# Mutating a minibinder against ribosomal protein uS8

The target is small ribosomal subunit protein uS8 from Teleostei.

Target sequence: MVRMNVLADALKSINNAEKRGKRQVLIRPCSKVIVRFLTVMMKHGYIGEFEIIDDHRAGKIVVNLTGRLNKCGVISPRFDLQLKDLEKWQNNLLPSRQFGYIVLTTSAGIMDHEEARRKHTGGKILGFFF

Starting minibinder: DDEDKMFIRFIVLVIQILKVMSQLEDGRNSRRKRRELRRLERQFKRAFRELERRLPGTREFRHLRRVYRRIMRMIRQ

A model of the two together, with the target as the first chain:
Amino acid sequence: MVRMNVLADALKSINNAEKRGKRQVLIRPCSKVIVRFLTVMMKHGYIGEFEIIDDHRAGKIVVNLTGRLNKCGVISPRFDLQLKDLEKWQNNLLPSRQFGYIVLTTSAGIMDHEEARRKHTGGKILGFFF
Amino acid sequence: DDEDKMFIRFIVLVIQILKVMSQLEDGRNSRRKRRELRRLERQFKRAFRELERRLPGTREFRHLRRVYRRIMRMIRQ
């Protein structure tokens, strides 16, 4: 899928900027999938706020970096995850400064594994961050 | 890019191991699932050793080493 390459490229840019100690990174193009993924990361404090810039083309996103993010990425091929799989992930990895977060595509939208568990839904894994 | 692929492979193996372990709790097809878990464990060890060889001392690797130790402990219980 060509659309997954766009998300993967965006997350790679973020990884590279974090490694270099940069405080900001520019993402192009802007897409709804990228924005939703970044929203989940921001919600948990792994990145700062981001701003969407209308450049009358495909758009741009300026992301503020906090230095907390170790790695983010897209997982392909996608896996179906059932609720019990999400519970096992959370229950076994949280006490040891767990892996971080799995981001899922669900019928209710893109969300992290904690939100999916609270909503009692499974989905397909989209990516991760930690 | 090769670095990213190594991290992604490690993460995929964690997910697959947790799914198989969840399936083993159901009690169905236990012999087949135990065989699959052993296969995944071998792949997981190889993936970790490659990360350790290529990227020792990185922040990312130190985090993944903690995850690796946790998962291996779970498998051996």

All structures and binding changes described here are computed predictions, not laboratory measurements.

## D4S/I11L

In the binder's first helix, Asp4 forms a salt bridge with the target's Lys71, and Ile11 rests against target Phe99 and Phe128. D4S/I11L renders the binder far less potent in the prediction, and the mutant is dropped. It cannot be placed reliably on the target, so the lost charge, the altered branching or both could be responsible.

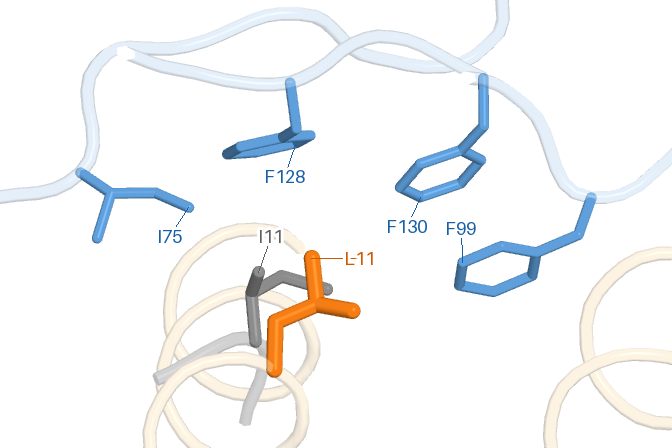
I11L beside Ile75, Phe99, Phe128 and Phe130, with the old side chain gray, the new one orange and target residues blue. Dashes in these pictures mark polar contacts in a single prediction; the text counts only contacts that most of the models share.

## F7Q/M21F

Also in helix 1, Phe7 lies against the target's Lys71, while Met21 just grazes target Lys88. The pair comes out roughly affinity-neutral in the model and is not kept. Gln7 still meets Lys71 and Phe21 leans on Lys88, but binder Glu3 loses its salt bridge to target Lys19. Gains and losses may cancel.

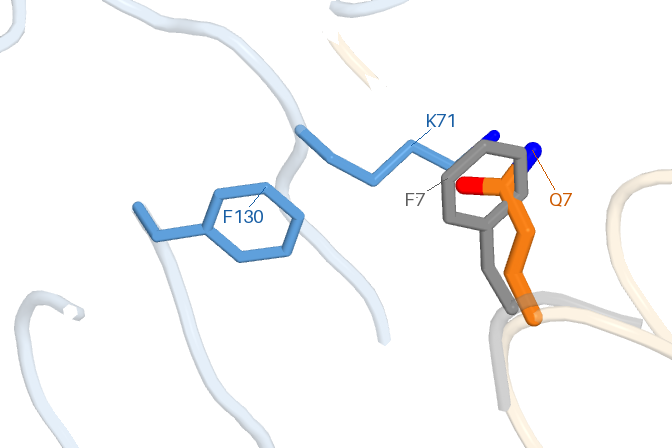
F7Q with target Lys71 and Phe130.

## F7E/I11W

These mutations replace Phe7, beside the target's Lys71, and Ile11, against target Phe99 and Phe128. When they are introduced, the predicted complex is far weaker, and the starting design stands. No dependable binding mode emerges. Tryptophan may be too bulky, or glutamate too costly to bury, but the two are not separated.

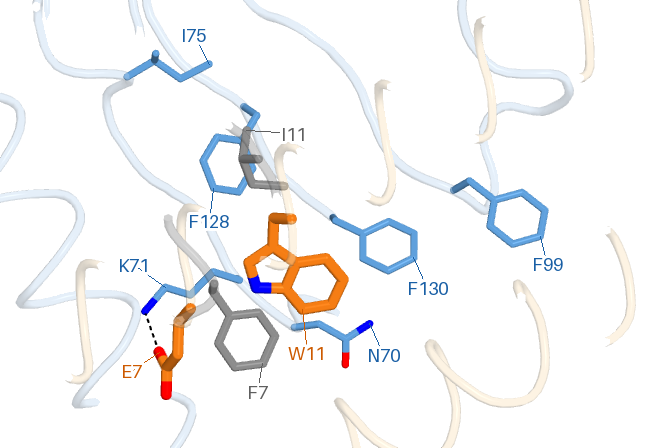
I11W and F7E with target Lys71, Phe99, Phe128 and Phe130.

## H63I

His63, in helix 3, hydrogen-bonds to the backbone of the target's Gln98 and Phe99 and contacts the rings of Phe99 and Phe130. H63I makes the binder more potent in the prediction and becomes the best design so far. Ile63 retains only the Phe130 contact. A compact hydrocarbon apparently suits this aromatic surface well enough to outweigh the lost hydrogen bonds.

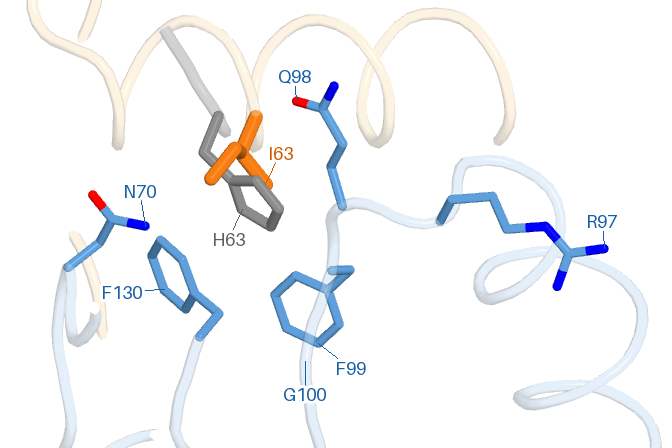
H63I with target Gln98, Phe99 and Phe130.

## L18E

Leu18, in helix 1, sits against the target's Trp89. L18E is predicted to reduce affinity and is set aside. Glu18 touches target Leu93 instead, probably leaving a charge in greasy surroundings with no partner to pay for the water it sheds.

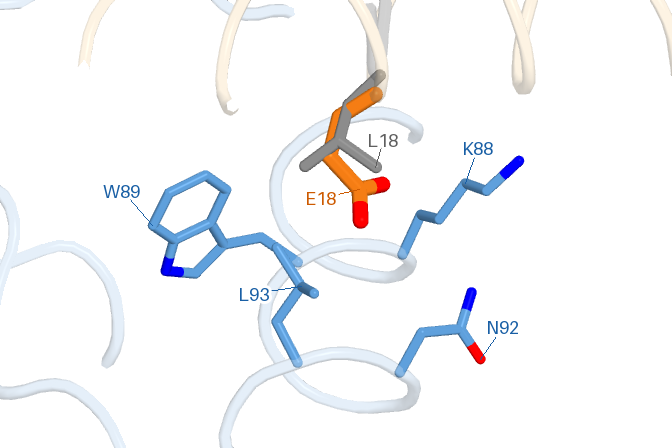
L18E with target Lys88, Trp89, Asn92 and Leu93.

## K19F/R54A

The binder's Lys19, in helix 1, hydrogen-bonds to the backbone of target Asp80, contacts Leu81 and pairs with Asp85. Arg54, in helix 2, has no consistent target contact. With both mutations, the modelled complex is weaker, so neither is kept. Phe19 lies against Asp85, Ala54 stays out of contact, and binder Gln16 loses target Phe79. A rigid ring beside a carboxylate seems the likelier problem, though R54A could act indirectly.

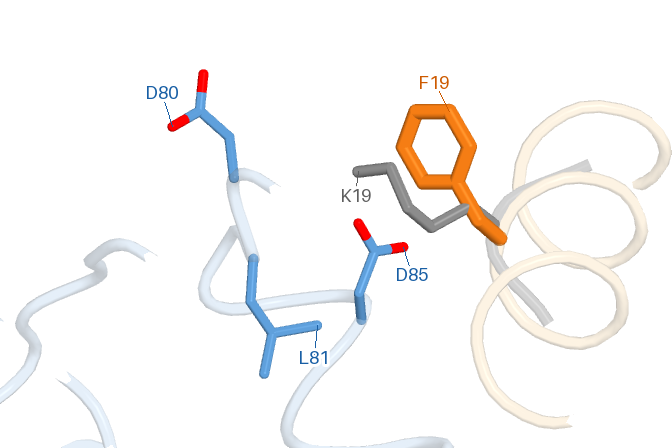
K19F with target Asp80, Leu81 and Asp85.

## L18Q

Here Leu18, the partner of target Trp89, becomes glutamine. This leaves the binder's predicted potency about the same, and leucine stays. Gln18 hydrogen-bonds to target Asn92, which may offset the lost packing. The contrast with glutamate suggests that this site tolerates polarity better than a negative charge.

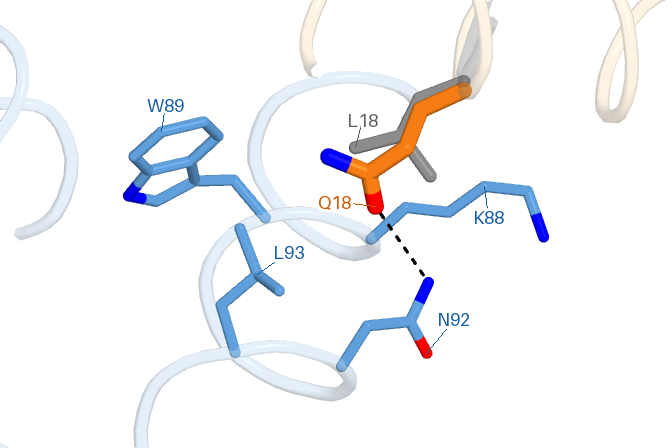
L18Q with target Trp89, Asn92 and Leu93.

## I63M

Ile63 contacts the target's Phe130. I63M registers as affinity-reducing in the calculation, so isoleucine remains. Met63 reaches the same ring, and the contacts alone do not explain the difference. Isoleucine's stiffer, branched shape may simply fit better.

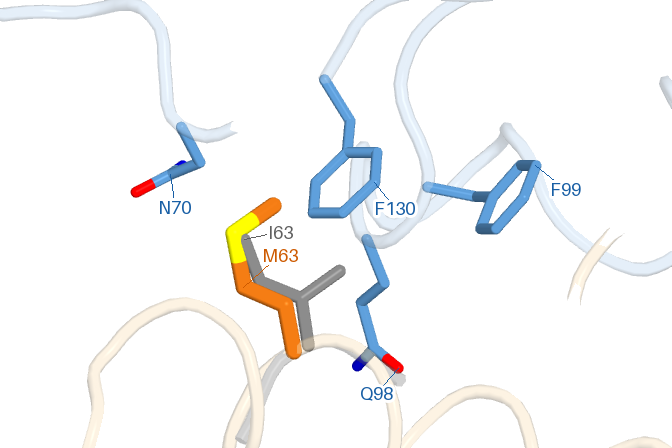
I63M with target Phe99 and Phe130.

## V12T/S22I

In helix 1, Val12 contacts the target's Ile75 and Phe79, while Ser22 only skims target Lys84, Asp85 and Lys88. When V12T/S22I is introduced, the predicted complex is tighter, making this the best design so far.

Thr12 keeps Phe79, and Ile22 lies across Asp85, Lys88 and Trp89. Binder Asp4 gains a hydrogen bond to target Asn15, although the salt bridges to target Lys84 and Asp85 disappear. The extra surface covered by Ile22 is a plausible cause, but neither mutation is tested alone.

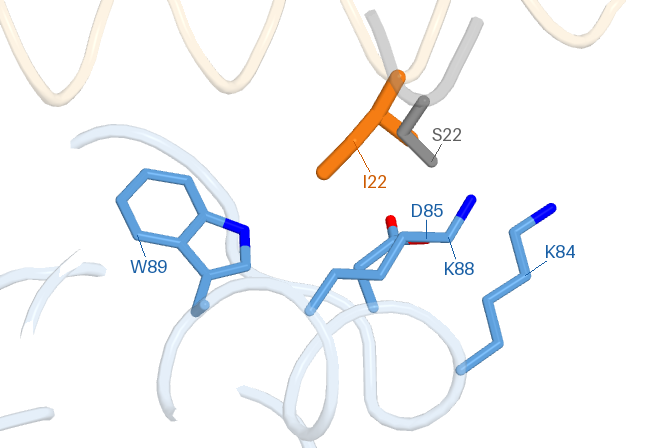
S22I with target Lys84, Asp85, Lys88 and Trp89.

## D4N

Asp4 now hydrogen-bonds to the target's Asn15 as well as pairing with Lys71. D4N lowers the binder's expected potency and is discarded. Asn4 preserves the hydrogen bond but loses the salt bridge. Since the two side chains are nearly the same shape, the charge is probably what matters.

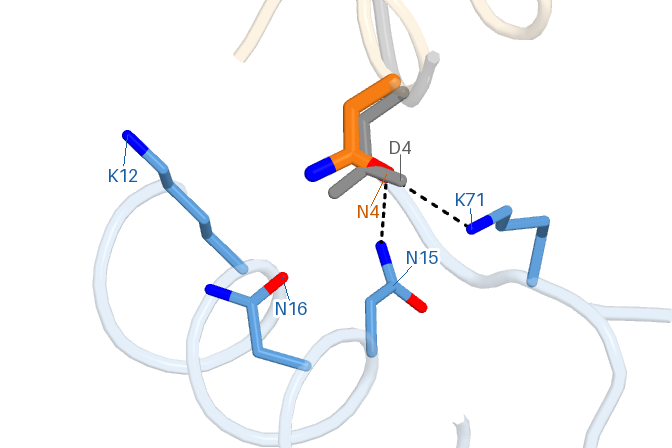
D4N with target Lys12, Asn15 and Lys71.

## M74L

Met74, near the end of helix 3, touches the target's Asn92. The model treats M74L as essentially affinity-neutral, and it is not adopted here. Leu74 makes the same contact, suggesting that this edge of the interface accepts either hydrophobic shape.

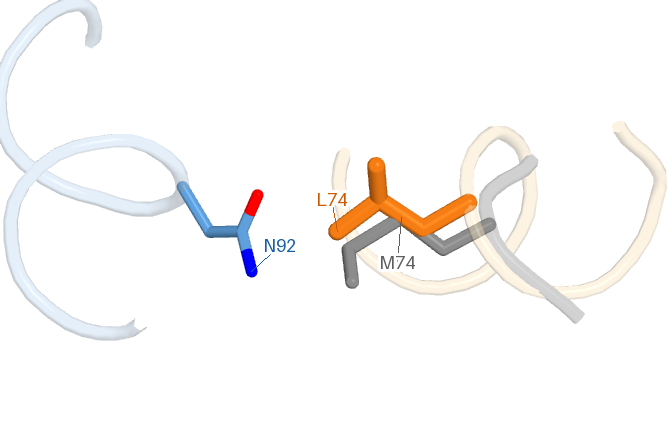
M74L with target Asn92.

## L18Q/L64V

Leu18 now contacts the target's Trp89 and Leu93, and Leu64, in helix 3, contacts target Phe99 and Phe130. With L18Q/L64V, the computed complex is weaker, and the mutant is dropped. Gln18 keeps both neighbors, but the shorter Val64 falls out of contact and binder Arg66 loses its hydrogen bond to target Gln98. Those losses may matter in this combination, though glutamine could also be costlier than it was in the earlier design.

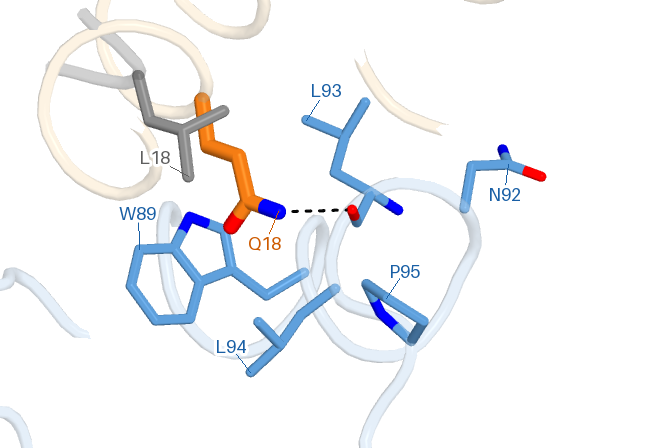
L18Q with target Trp89, Asn92 and Leu93.

## R66E

Arg66, in helix 3, hydrogen-bonds to the target's Gln98. R66E leaves the binder less potent in the model, so arginine is retained. Glu66 finds no lasting partner, presumably because it lacks arginine's reach and its ability to donate hydrogen bonds.

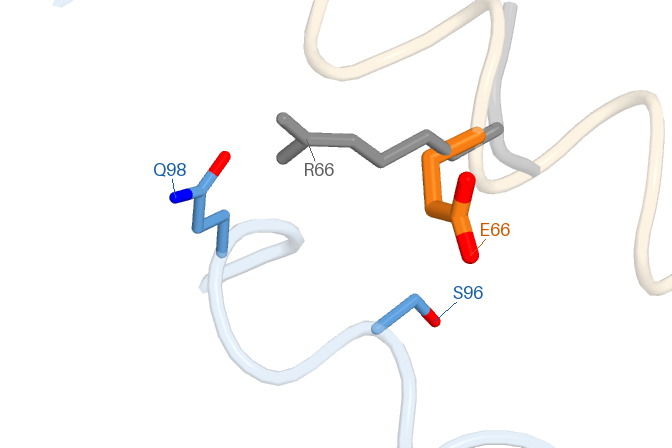
R66E with target Ser96 and Gln98.

## L18Q/K19F

Leu18 lies against the target's Trp89 and Leu93, while binder Lys19 now only brushes target Phe79, Asp80 and Trp89. The predicted effect of the pair is reduced affinity, and it is not carried forward. Gln18 keeps Trp89 but loses Leu93, and Phe19 scarcely reaches Asp80. Both mutants containing Phe19 have lost ground, hinting that the ring fits poorly, though it is never isolated.

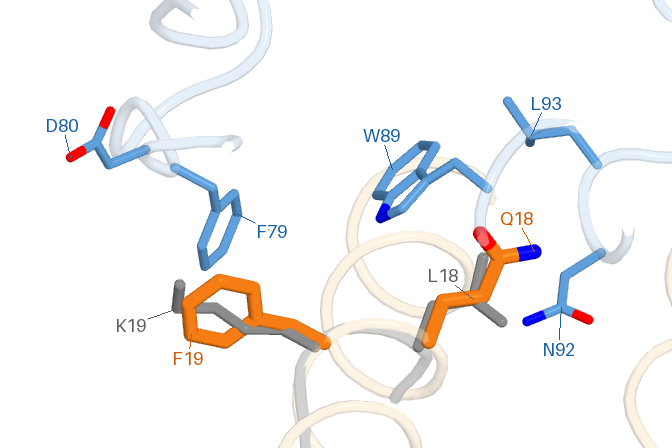
L18Q and K19F with target Phe79, Asp80, Trp89 and Leu93.

## L18F/E60A/L64V

Leu18 contacts the target's Trp89 and Leu93. In helix 3, Glu60 lies against target Asn70, Lys71 and Phe130, and Leu64 against Phe99 and Phe130. Once all three are mutated, the modelled complex is tighter, and this becomes the best design so far.

Phe18 meets Lys88 and Trp89, Ala60 keeps Asn70 and Phe130, and Val64 only grazes Phe130. Binder Arg59 gains a hydrogen bond to the backbone of target Arg68, and binder Ile71 reaches Leu93. Aromatic packing at 18 or a closer approach of helix 3 could explain the gain, but no single mutation can take the credit. Evidently valine at 64 is tolerable in this company.

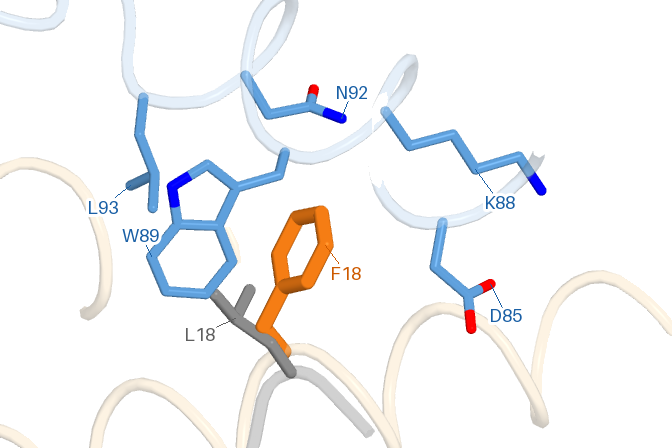
L18F with target Lys88, Trp89 and Leu93.

## I8V/A60N/R70Q

Ile8, in helix 1, touches the target's Phe128, Ala60 sits against target Asn70 and Phe130, and binder Arg70, in helix 3, hydrogen-bonds to target Gln98. This mutant is predicted to be far less potent and is abandoned. Its position on the target is too uncertain to read contacts from. Lost packing at 8, crowding at 60 and shorter reach at 70 are all possible causes.

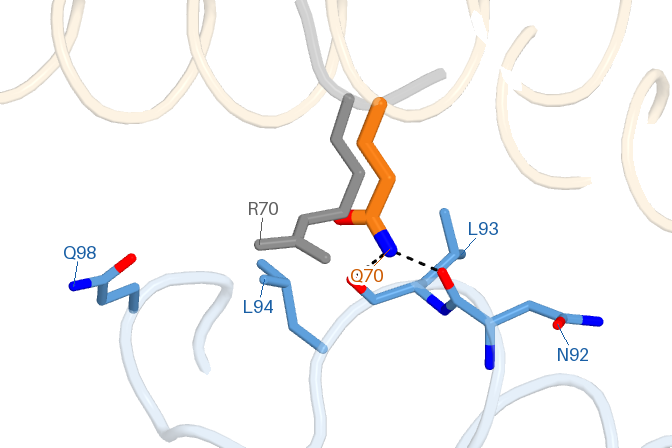
R70Q with target Asn92, Leu93 and Gln98.

## K19L/M74L

Binder Lys19 now lies against the target's Phe79 and hydrogen-bonds to the Asp80 backbone, while Met74 touches target Asn92. The pair is computed to enhance affinity and becomes the best design so far. Leu19 keeps Phe79 without the hydrogen bond, and Leu74 lightly brushes Asn92 and Leu93.

Because M74L made little difference in an earlier design, K19L is the likelier contributor. Leucine may cover Phe79 without lysine's charge or phenylalanine's bulk.

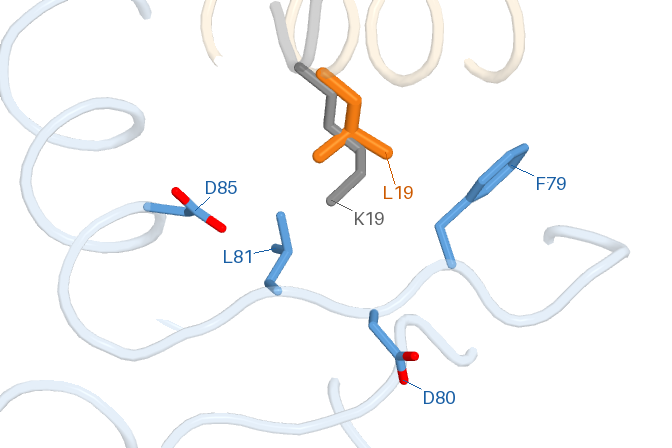
K19L with target Phe79, Asp80, Leu81 and Asp85.

## F7L/L19V/R70N

Phe7 contacts the target's Lys71 and Phe130, and Leu19 contacts target Phe79. Binder Arg70 now hydrogen-bonds to the backbone of target Asn92 and lies along Leu93. When all three are replaced, the predicted complex is far weaker, and the mutant is dropped. The model finds no convincing arrangement for it. Each replacement is smaller, so several contacts may fail together.

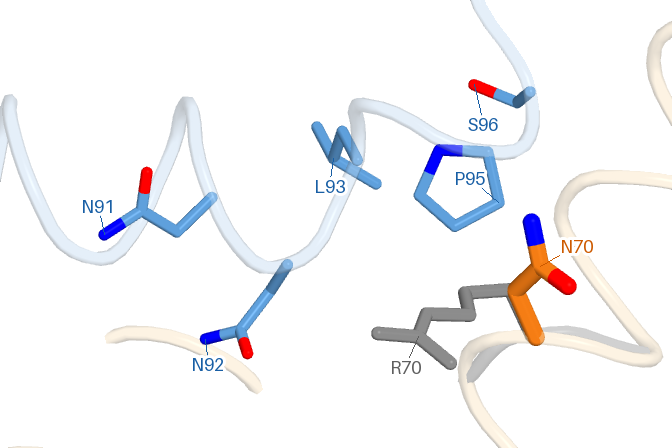
R70N with target Asn92 and Leu93.

## D4F/R59Q

Asp4 engages the target's Asn15 and Lys71. Arg59, in helix 3, hydrogen-bonds to target Asn70 and the backbone of Gly67 and Arg68. D4F/R59Q renders the binder far less potent in the prediction and is not kept. Phe4 rests on target Lys12 and Asn15, and Gln59 still touches Asn70, but the salt bridge and hydrogen bonds are gone. The new packing apparently cannot replace these polar anchors.

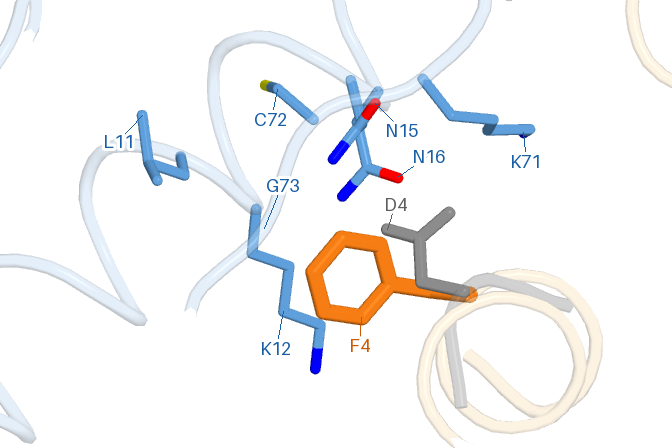
D4F with target Lys12, Asn15 and Lys71.

## The final design

The best design overall carries V12T/L18F/K19L/S22I/E60A/H63I/L64V/M74L. It is predicted to bind far better than the starting design, with a confidently modelled interface.

Final sequence: DDEDKMFIRFITLVIQIFLVMIQLEDGRNSRRKRRELRRLERQFKRAFRELERRLPGTRAFRIVRRVYRRIMRLIRQ

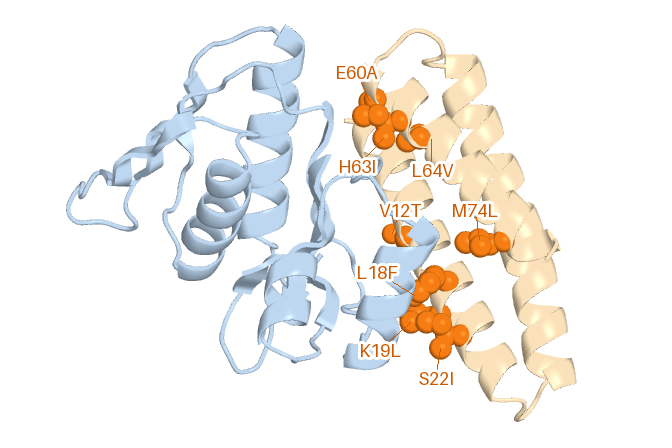
The final complex, with the target pale blue, the binder pale orange and side chains that differ from the start as orange spheres.

## What this target wants from a binder

The predictions favor a largely hydrophobic face on helices 1 and 3. Binder Phe7, Ile8, Ile11 and Ile15 together cover the target's Ile75, Phe79, Trp89, Phe99, Phe128 and Phe130. Further along, the favored design has phenylalanine at 18 against target Trp89, leucine at 19 against Phe79 and isoleucine at 22, though each arrived with other mutations.

In helix 3, the clearest preference is isoleucine over histidine or methionine at 63, against target Phe130. Alanine at 60 and valine at 64 work in combination, and position 74 takes methionine or leucine.

Around this core, the predictions favor keeping the polar anchors. An acid at binder position 4 pairs with target Lys71, and arginine at 66 does better than glutamate. Arginines at 59 and 70 reach the target backbone, though the evidence for them comes from combined mutations.

The models disfavor an acid at 18 and a loss of charge at 4. With less certainty, they also argue against phenylalanine at 19, replacing Ile11, and shortening several contacting side chains at once.